# Substitutions in a minibinder designed against a bacterial GFA family protein

Target, a bacterial GFA family protein: MLKGSCLCGAVTYEFDGEIDHIVCCHCSICRKYSGTAFATGSRIERSKFRLLTGTESLKEYQSSPGVHRVSCANCTSPLFTRRDATPDTLILRLGSLDTKLSAKPAAHIFVGDKAEWFDICDGMPQYETAP

Starting binder, 87 residues: SQEERERAARVQKVMDLEHKVLSQMSPEELQEYKELFDKDPEAYVEKMLRRLKEEDPNFSDADREEYKKAAKRYTKILLMFMDDPHY

This is the structural model for those sequences.
């Protein structure tokens, strides 16, 4: 059982599954949404994800048709992305996890949009767009 | 260090080669490889190594050893993205 929360604590959740893959996305939308050089994410089964508190404190932004970025309305913490085309999955933003993970990142994607001020030095595979 | 950069380049090379091989497969063959990866990852690696050597005849012993290590961590992402490039 994995648990996570936003910065202010108003939103809390649990995920009854495993995070066995982590992707670093360098596209400009992910950079702006996360406020970082890249966003971390893992595709998870929505049926195993449950909001425990703070459903009323969520704010969604549709960054492109059918793609919704979900954050805490109070503290703006990024939490997950949901897509209309794949309604049974969420993309969990792993910075919100409180539970420790054993998994490690396994790819850099959309490196064609990488922030010029950031150097990738971890030896992981890099993809101009996606595999 | 130079050694770190050379290793990163080899990791990139072998994973790009695997991606190329996977991208050439029919949907049926790709499904067979996905199922093999789930059932017996070591068998997947040995089967894929033969395909990588066929795709690049200059595939060296060093490339082979790097692929064996790299696949343990990186192949799952390739297989997940073959049908859906969004994470």
């Amino acid at each position: 059982m994995l648990k996570g929360s936003c910065l202010c604590g108003a939103v809390t959740y649990e995920f009854d599954g495993e995070i066995d893959h982590i992707v670093c996305c360098h596209c400009s939308i992910c950079r702006k949404y996360s406020g970082t050089a890249f966003a971390t994410g893992s595709r998870i089964e929505r049926s195993k994800f449950r909001l425990l508190t703070g459903t009323e404190s969520l704010k969604e932004y549709q960054s492109s048709p059918g793609v919704h970025r979900v954050s805490c309305a109070n503290c703006t913490s990024p939490l997950f992305t949901r897509r209309d085309a794949t309604p049974d999955t969420l993309i969990l933003r792993l910075g919100s996890l409180d539970t420790k993970l054993s998994a490690k990142p396994a790819a850099h994607i959309f490196v064609g949009d990488k922030a010029e001020w950031f150097d990738i030095c971890d030896g992981m595979p890099q993809y101009e767009t996606a595999p | 260090s130079q050694e770190e950069r050379e290793r990163a380049a080899r990791v990139q090379k072998v994973m790009d080669l695997e991606h190329k091989v996977l991208s050439q497969m029919s949907p049926e063959e790709l499904q067979e490889y996905k199922e093999l990866f789930d059932k017996d990852p070591e068998a997947y690696v040995e089967k894929m190594l033969r395909r990588l050597k066929e795709e690049d005849p200059n595939f060296s012993d060093a490339d082979r050893e790097e692929y064996k290590k790299a696949a343990k961590r990186y192949t799952k992402i390739l297989l997940m993205f073959m049908d859906d490039p969004h994470y």

The site comprises target strand residues, including V23, R43, R83 and I109, and the loops around H21, A106 and P125. The binder approaches it with helix 1, helix 4 and a C-terminal loop. All structures are models, and effects on binding are computed from them rather than measured. Substitutions always refer to the binder, and each variant is built on the best design so far.

## 1. L78S+M80R

In binder helix 4, L78 rests against target Y127 and P131, and M80 against target H21. When introduced into this binder, L78S+M80R is predicted to impair binding severely. The variant has no reliable modelled pose, so its contacts cannot be described. Lost nonpolar surface at 78 or a positive charge near target R43 could be responsible. The starting design is retained.

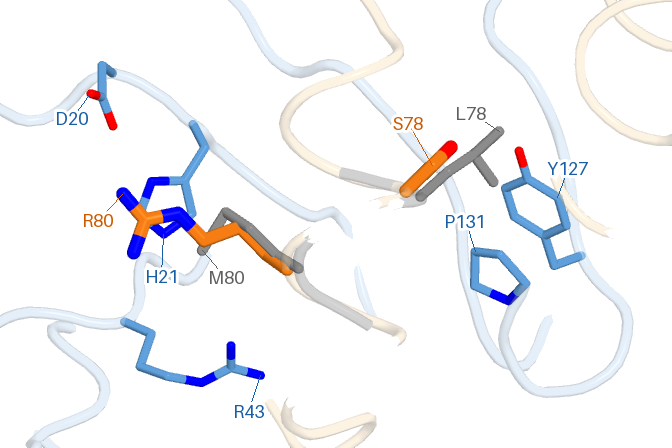
L78S+M80R near target H21, R43, Y127 and P131, with old side chains in gray, new ones in orange and target residues in blue. Each close-up shows one of several predicted models, with close polar atoms joined by dashes; some don't hold up in repeat predictions, and the text doesn't count them.

## 2. Y74H

Y74, also in helix 4, lies against target A106, M124 and P125. Next to the starting design, the Y74H variant is predicted to bind much worse. Histidine still touches A106 and P125 and hydrogen-bonds to the A106 backbone, but loses M124, which binder R73 now contacts. The smaller, more polar ring probably fits this nonpolar patch poorly despite the added bond. Tyrosine stays.

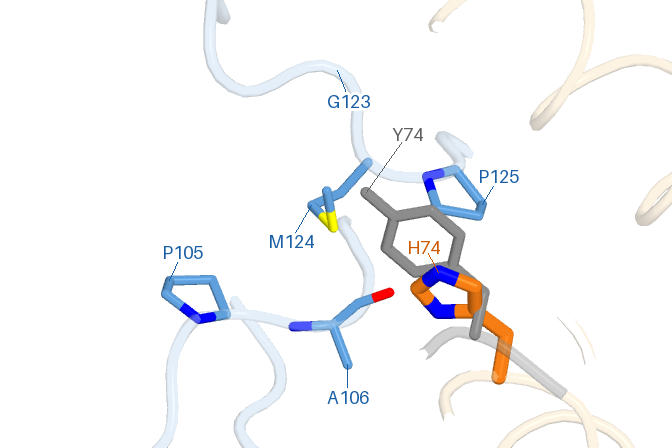
Y74H with target A106, M124 and P125.

## 3. V11D

V11 in binder helix 1 contacts target P125. V11D, compared with the starting design, produces far looser predicted binding. Aspartate makes no stable target contact, and binder R73 loses its hydrogen bond to the target P105 backbone. A carboxylate is costly to remove from water and gains little from a proline ring, which may explain why valine is preferred and kept.

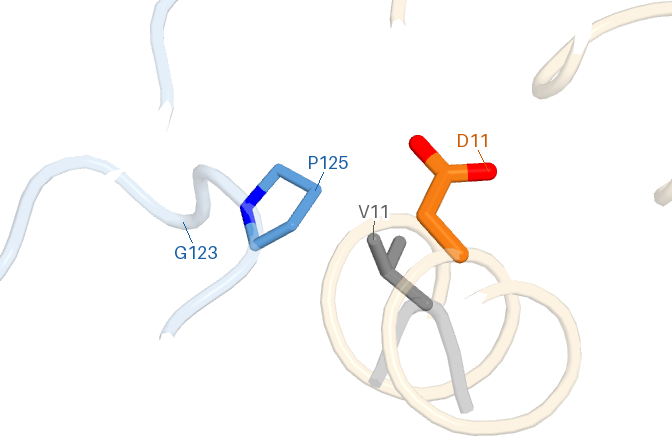
V11D with target G123 and P125.

## 4. I77T

I77 in binder helix 4 leans on target H21. Introducing I77T improves predicted binding. Threonine contacts target A106 instead, binder F81 gains target F110 and Y127, and binder Y87 forms a hydrogen bond to target R43, although some neighboring contacts lapse. The smaller side chain may let the helix settle more favorably. This variant becomes the best design so far.

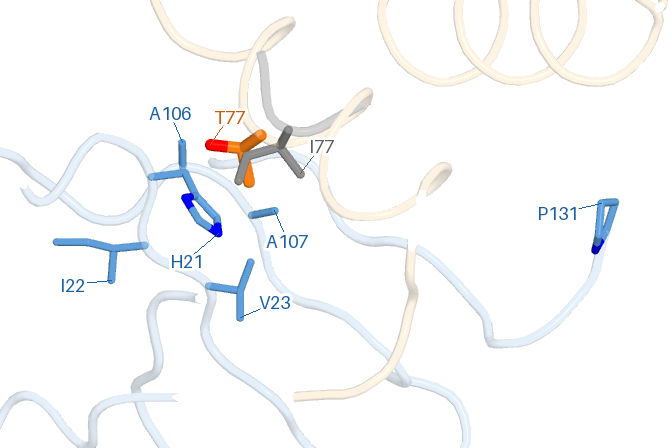
I77T with target H21, A106 and A107.

## 5. D84S

D84, in the binder's terminal loop, forms salt bridges with target R43 and R83, and its backbone hydrogen-bonds to R43. Next to the best design so far, the D84S variant is predicted to bind much worse. Serine preserves the backbone bond but neither salt bridge, and binder H86 loses its own backbone bond to R43. This arginine-rich patch appears to need a countercharge, and aspartate is retained.

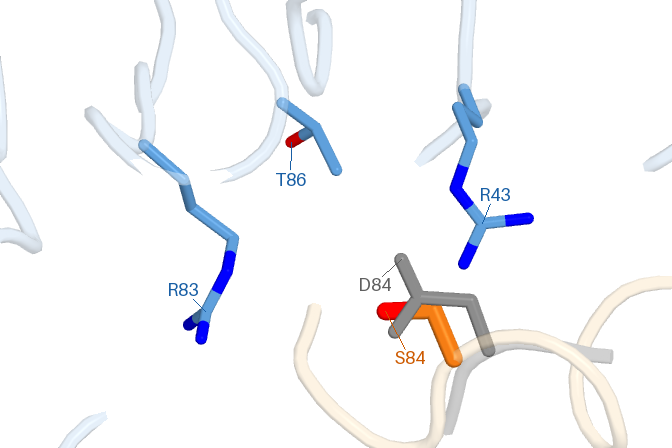
D84S with target R43, R83 and T86.

## 6. Q12T+H19L

In binder helix 1, Q12 touches target P125 and Q126 and hydrogen-bonds to the Q126 backbone, while H19 now lies against target Y127. Q12T+H19L produces looser predicted binding than the best design so far. T12 keeps the hydrogen bond but loses the packing, and L19 contacts target P131 instead of Y127. The shorter reach of threonine may matter, but the two effects cannot be separated. Neither substitution is kept.

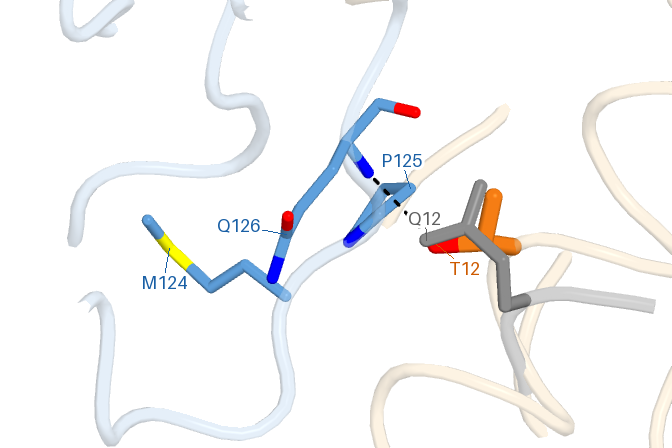
Q12T with target M124, P125 and Q126.

## 7. H86Y

Binder H86, in the terminal loop, touches and hydrogen-bonds to target R83, and its backbone bonds to target R43. Introducing H86Y has little effect on predicted binding. Tyrosine gives up both bonds, but stays against R83, reaches target V67 and hydrogen-bonds to target R69. The gains plausibly offset the losses, and histidine remains.

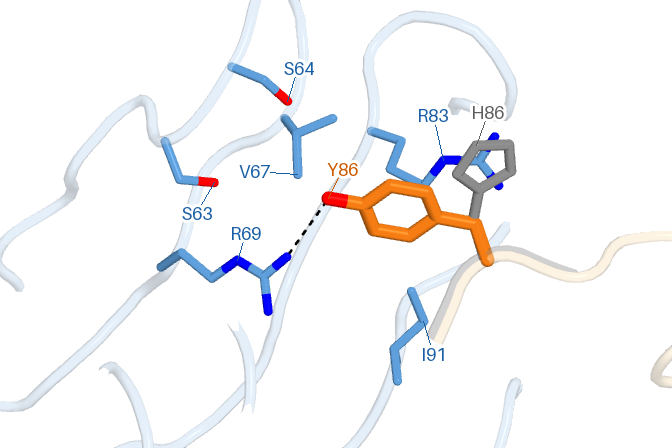
H86Y with target V67, R69 and R83.

## 8. M80F+F81L

In binder helix 4, M80 touches target H21, and F81 touches target I109, F110 and Y127. Next to the best design so far, the M80F+F81L variant is predicted to bind better. F80 covers target D20 and H21, with a backbone hydrogen bond to target R43, while L81 sits among target V23, I109 and P131. Binder D84 loses its salt bridge to R43 but keeps the one to R83.

A broad ring against H21 and a compact aliphatic group in the nonpolar patch may fit better, though neither can be credited alone. Both substitutions are carried forward with I77T.

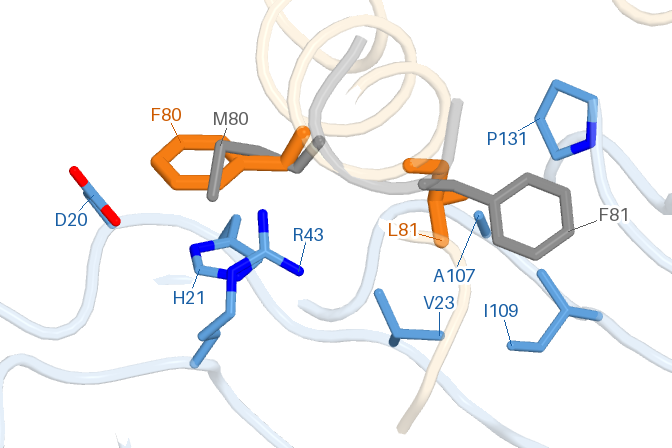
M80F+F81L with target D20, H21, V23, I109 and P131.

## 9. Y74S+L81Q

Binder Y74 covers target A106, M124 and P125, and binder L81 covers target V23, I109 and P131. Compared with the best design so far, Y74S+L81Q produces far looser predicted binding. No dependable pose emerges. Both substitutions put polar groups where the parent meets nonpolar surface, so either could disrupt the interface. The pair is discarded.

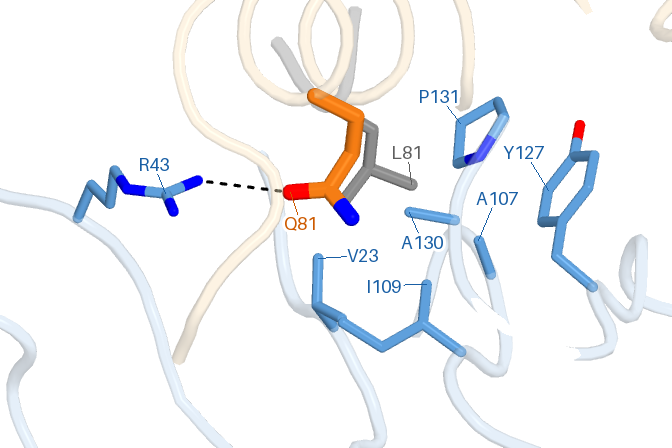
L81Q with target V23, I109 and P131.

## 10. F80S+D84W

Binder F80 lies over target D20 and H21, and binder D84 pairs with target R83. Introducing F80S+D84W severely impairs predicted binding. S80 still touches H21 and hydrogen-bonds to target R43, while W84 lies against target R43, R83 and T86. The salt bridge disappears, as do the contacts of binder Y87 with H21. Tryptophan's bulk seems no substitute for charge, although losing the ring at 80 may also contribute. Neither change is kept.

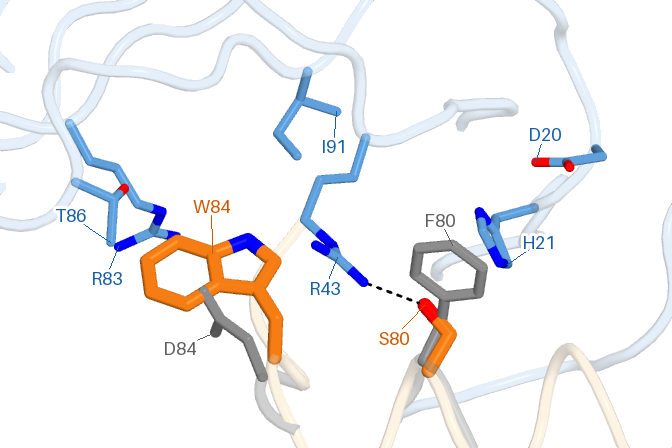
F80S+D84W with target D20, H21, R43, R83 and T86.

## 11. Y74W+M82F

In binder helix 4, Y74 contacts target A106, M124 and P125, whereas M82 only grazes target P131. Next to the best design so far, the Y74W+M82F variant is predicted to bind much worse. W74 keeps the same partners and F82 rests on P131, so the contacts do not explain the decline. Either larger ring might strain the fit, and both are dropped.

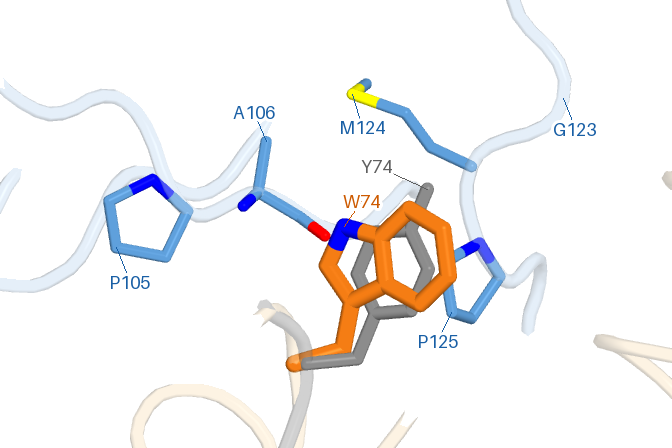
Y74W with target A106, M124 and P125.

## 12. V45A

V45 in binder helix 3 has no lasting contact with the target. V45A produces predicted binding roughly equivalent to that of the best design so far. Alanine also stays clear of the target, which probably explains the tolerance. Valine is retained.

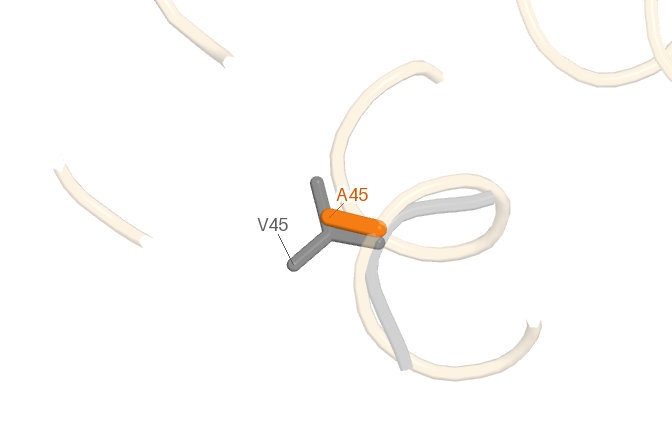
V45A, with no target residue close enough to be drawn.

## 13. A62K

A62 lies in binder helix 4 and makes no persistent target contact. When introduced into this binder, A62K leaves predicted binding about the same. Lysine finds no target partner, so its charge presumably contributes little to the interface. Alanine stays.

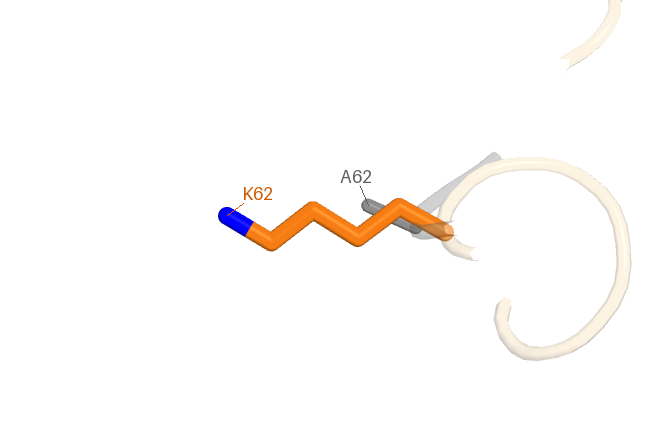
A62K, with no target residue near enough to show.

## 14. Q24R+L81M

Q24 in binder helix 1 has no regular target partner, while binder L81 contacts target V23, I109 and P131. The Q24R+L81M variant is predicted to bind about as well as the best design so far. R24 remains out of contact, and M81 keeps V23 and P131 while exchanging I109 for target A107 and Y127. The patch seems to accept either nonpolar side chain, but the pair is not adopted.

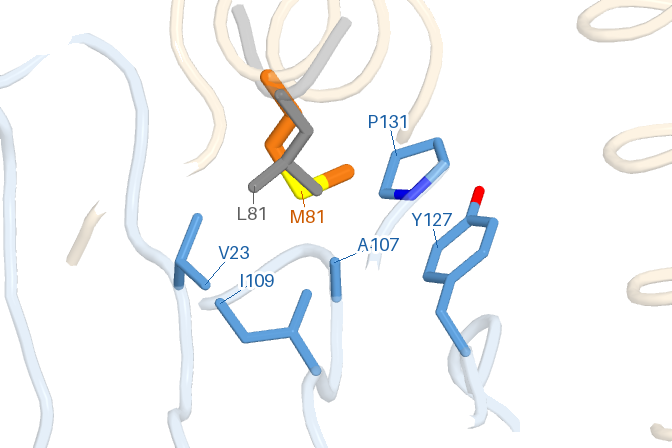
L81M with target V23, A107, I109, Y127 and P131.

## 15. D16M

D16 in binder helix 1 only brushes target Y127. Compared with the best design so far, D16M produces roughly equivalent predicted binding. Methionine settles against Y127 and binder K76 gains a salt bridge with target D20, while binder Q12 loses target P125. Extra contact at this apparently peripheral position seems to bring no net benefit, and aspartate remains.

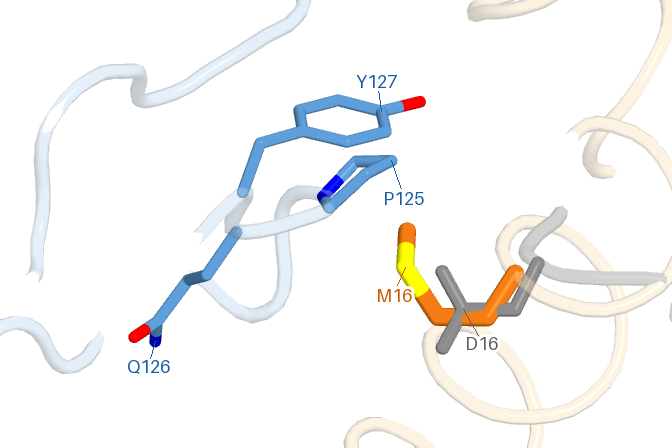
D16M with target P125, Q126 and Y127.

## 16. Y74H+D84Y

Binder Y74 spans target A106, M124 and P125, and binder D84 bonds to target R43 and R83. Introducing Y74H+D84Y severely impairs predicted binding. H74 loses A106, and Y84 touches target R43 and T86 without the backbone bond or salt bridge. Y74H alone was unfavorable in the starting design, as was removing the charge at 84 in variant 5, so both probably contribute. Neither is kept.

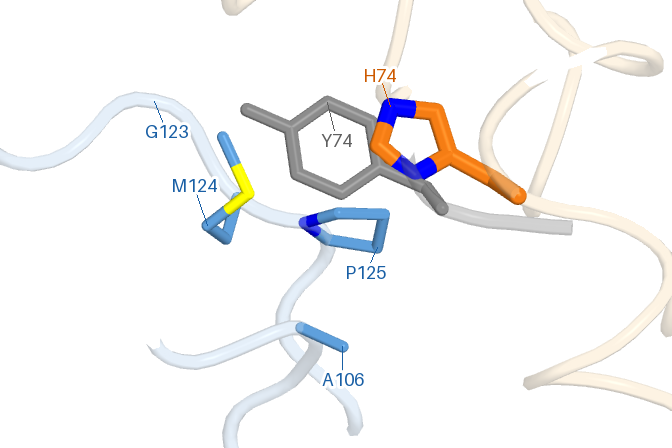
Y74H with target A106, G123, M124 and P125.

## 17. Y74F+D84N

These substitutions remove the hydroxyl from binder Y74, which faces target A106, M124 and P125, and the charge from binder D84, which pairs with target R83. Next to the best design so far, the Y74F+D84N variant is predicted to bind worse. F74 retains all of tyrosine's partners. N84 touches target R43 but forms no salt bridge, and binder H86 and Y87 lose hydrogen bonds to R83 and R43, respectively.

The decline is milder than with the other changes at these positions, perhaps because shape is preserved. The missing charge is the likelier cause, though it is not isolated. The parent residues stay.

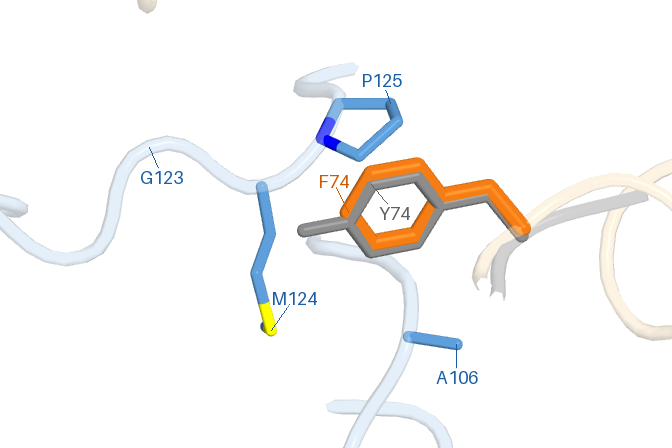
Y74F with target A106, M124 and P125.

## 18. T77L+F80Q

In binder helix 4, T77 touches target A106, and F80 covers target D20 and H21. Compared with the best design so far, T77L+F80Q produces looser predicted binding. L77 reaches target H21, A106 and A107, but Q80 makes only glancing contact with H21, and binder V11 and M15 both lose target P125. Renewed bulk at 77 may displace the binder, or the lost ring at 80 may be responsible. The pair is not adopted.

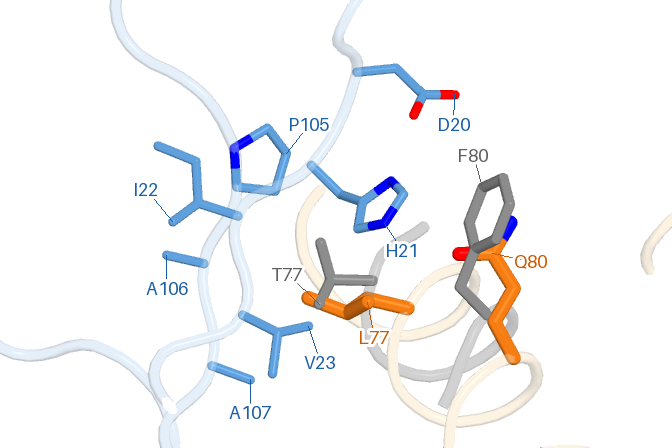
T77L+F80Q with target D20, H21, A106 and A107.

## Final design and preferences of the target

The best design overall is variant 8, carrying I77T+M80F+F81L. Its interface is modelled with confidence, and it is predicted to bind much better than the starting design.

Final binder: SQEERERAARVQKVMDLEHKVLSQMSPEELQEYKELFDKDPEAYVEKMLRRLKEEDPNFSDADREEYKKAAKRYTKTLLFLMDDPHY

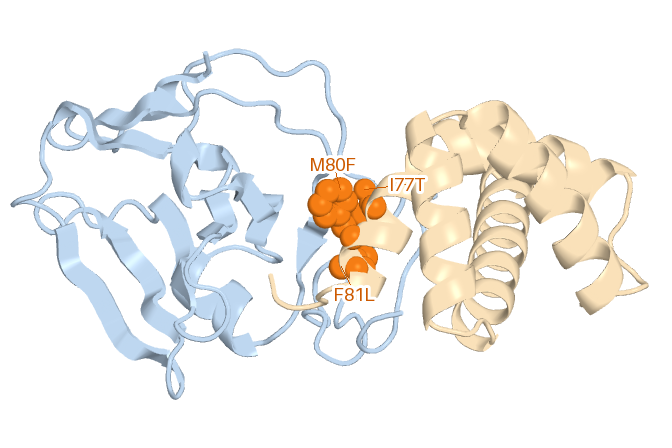
The final complex, with the target in pale blue, the binder in pale orange and the side chains that differ from the start as orange spheres.

The predictions favor nonpolar coverage of target P125 and its neighbors by binder V11 and Y74, supported by M15 and by Q12, which bonds to the target Q126 backbone. Along helix 4, they favor a small threonine at 77 beside target A106. They also favor phenylalanine at 80 over target D20 and H21, combined with leucine or methionine at 81 against target V23 and P131, although the evidence for these comes only from paired substitutions.

In the terminal loop, the predictions favor aspartate at 84, facing target R43 and R83; every variant lacking it fares worse. Binder Y87 lies against target V23, I91 and I109 and hydrogen-bonds to target H21 and R43, but its importance is untested. Binder positions 16, 24, 45, 62 and 86 tolerate the replacements tried without predicted gain.

The changes to avoid, on these predictions, are aspartate at 11, histidine at 74 and loss of the negative charge at 84. Less certainly, the same applies to polar replacements at 78, 80 and 81, and to enlarging 74 and 82 together. Matching the size and chemistry of each patch appears to matter more than adding contacts.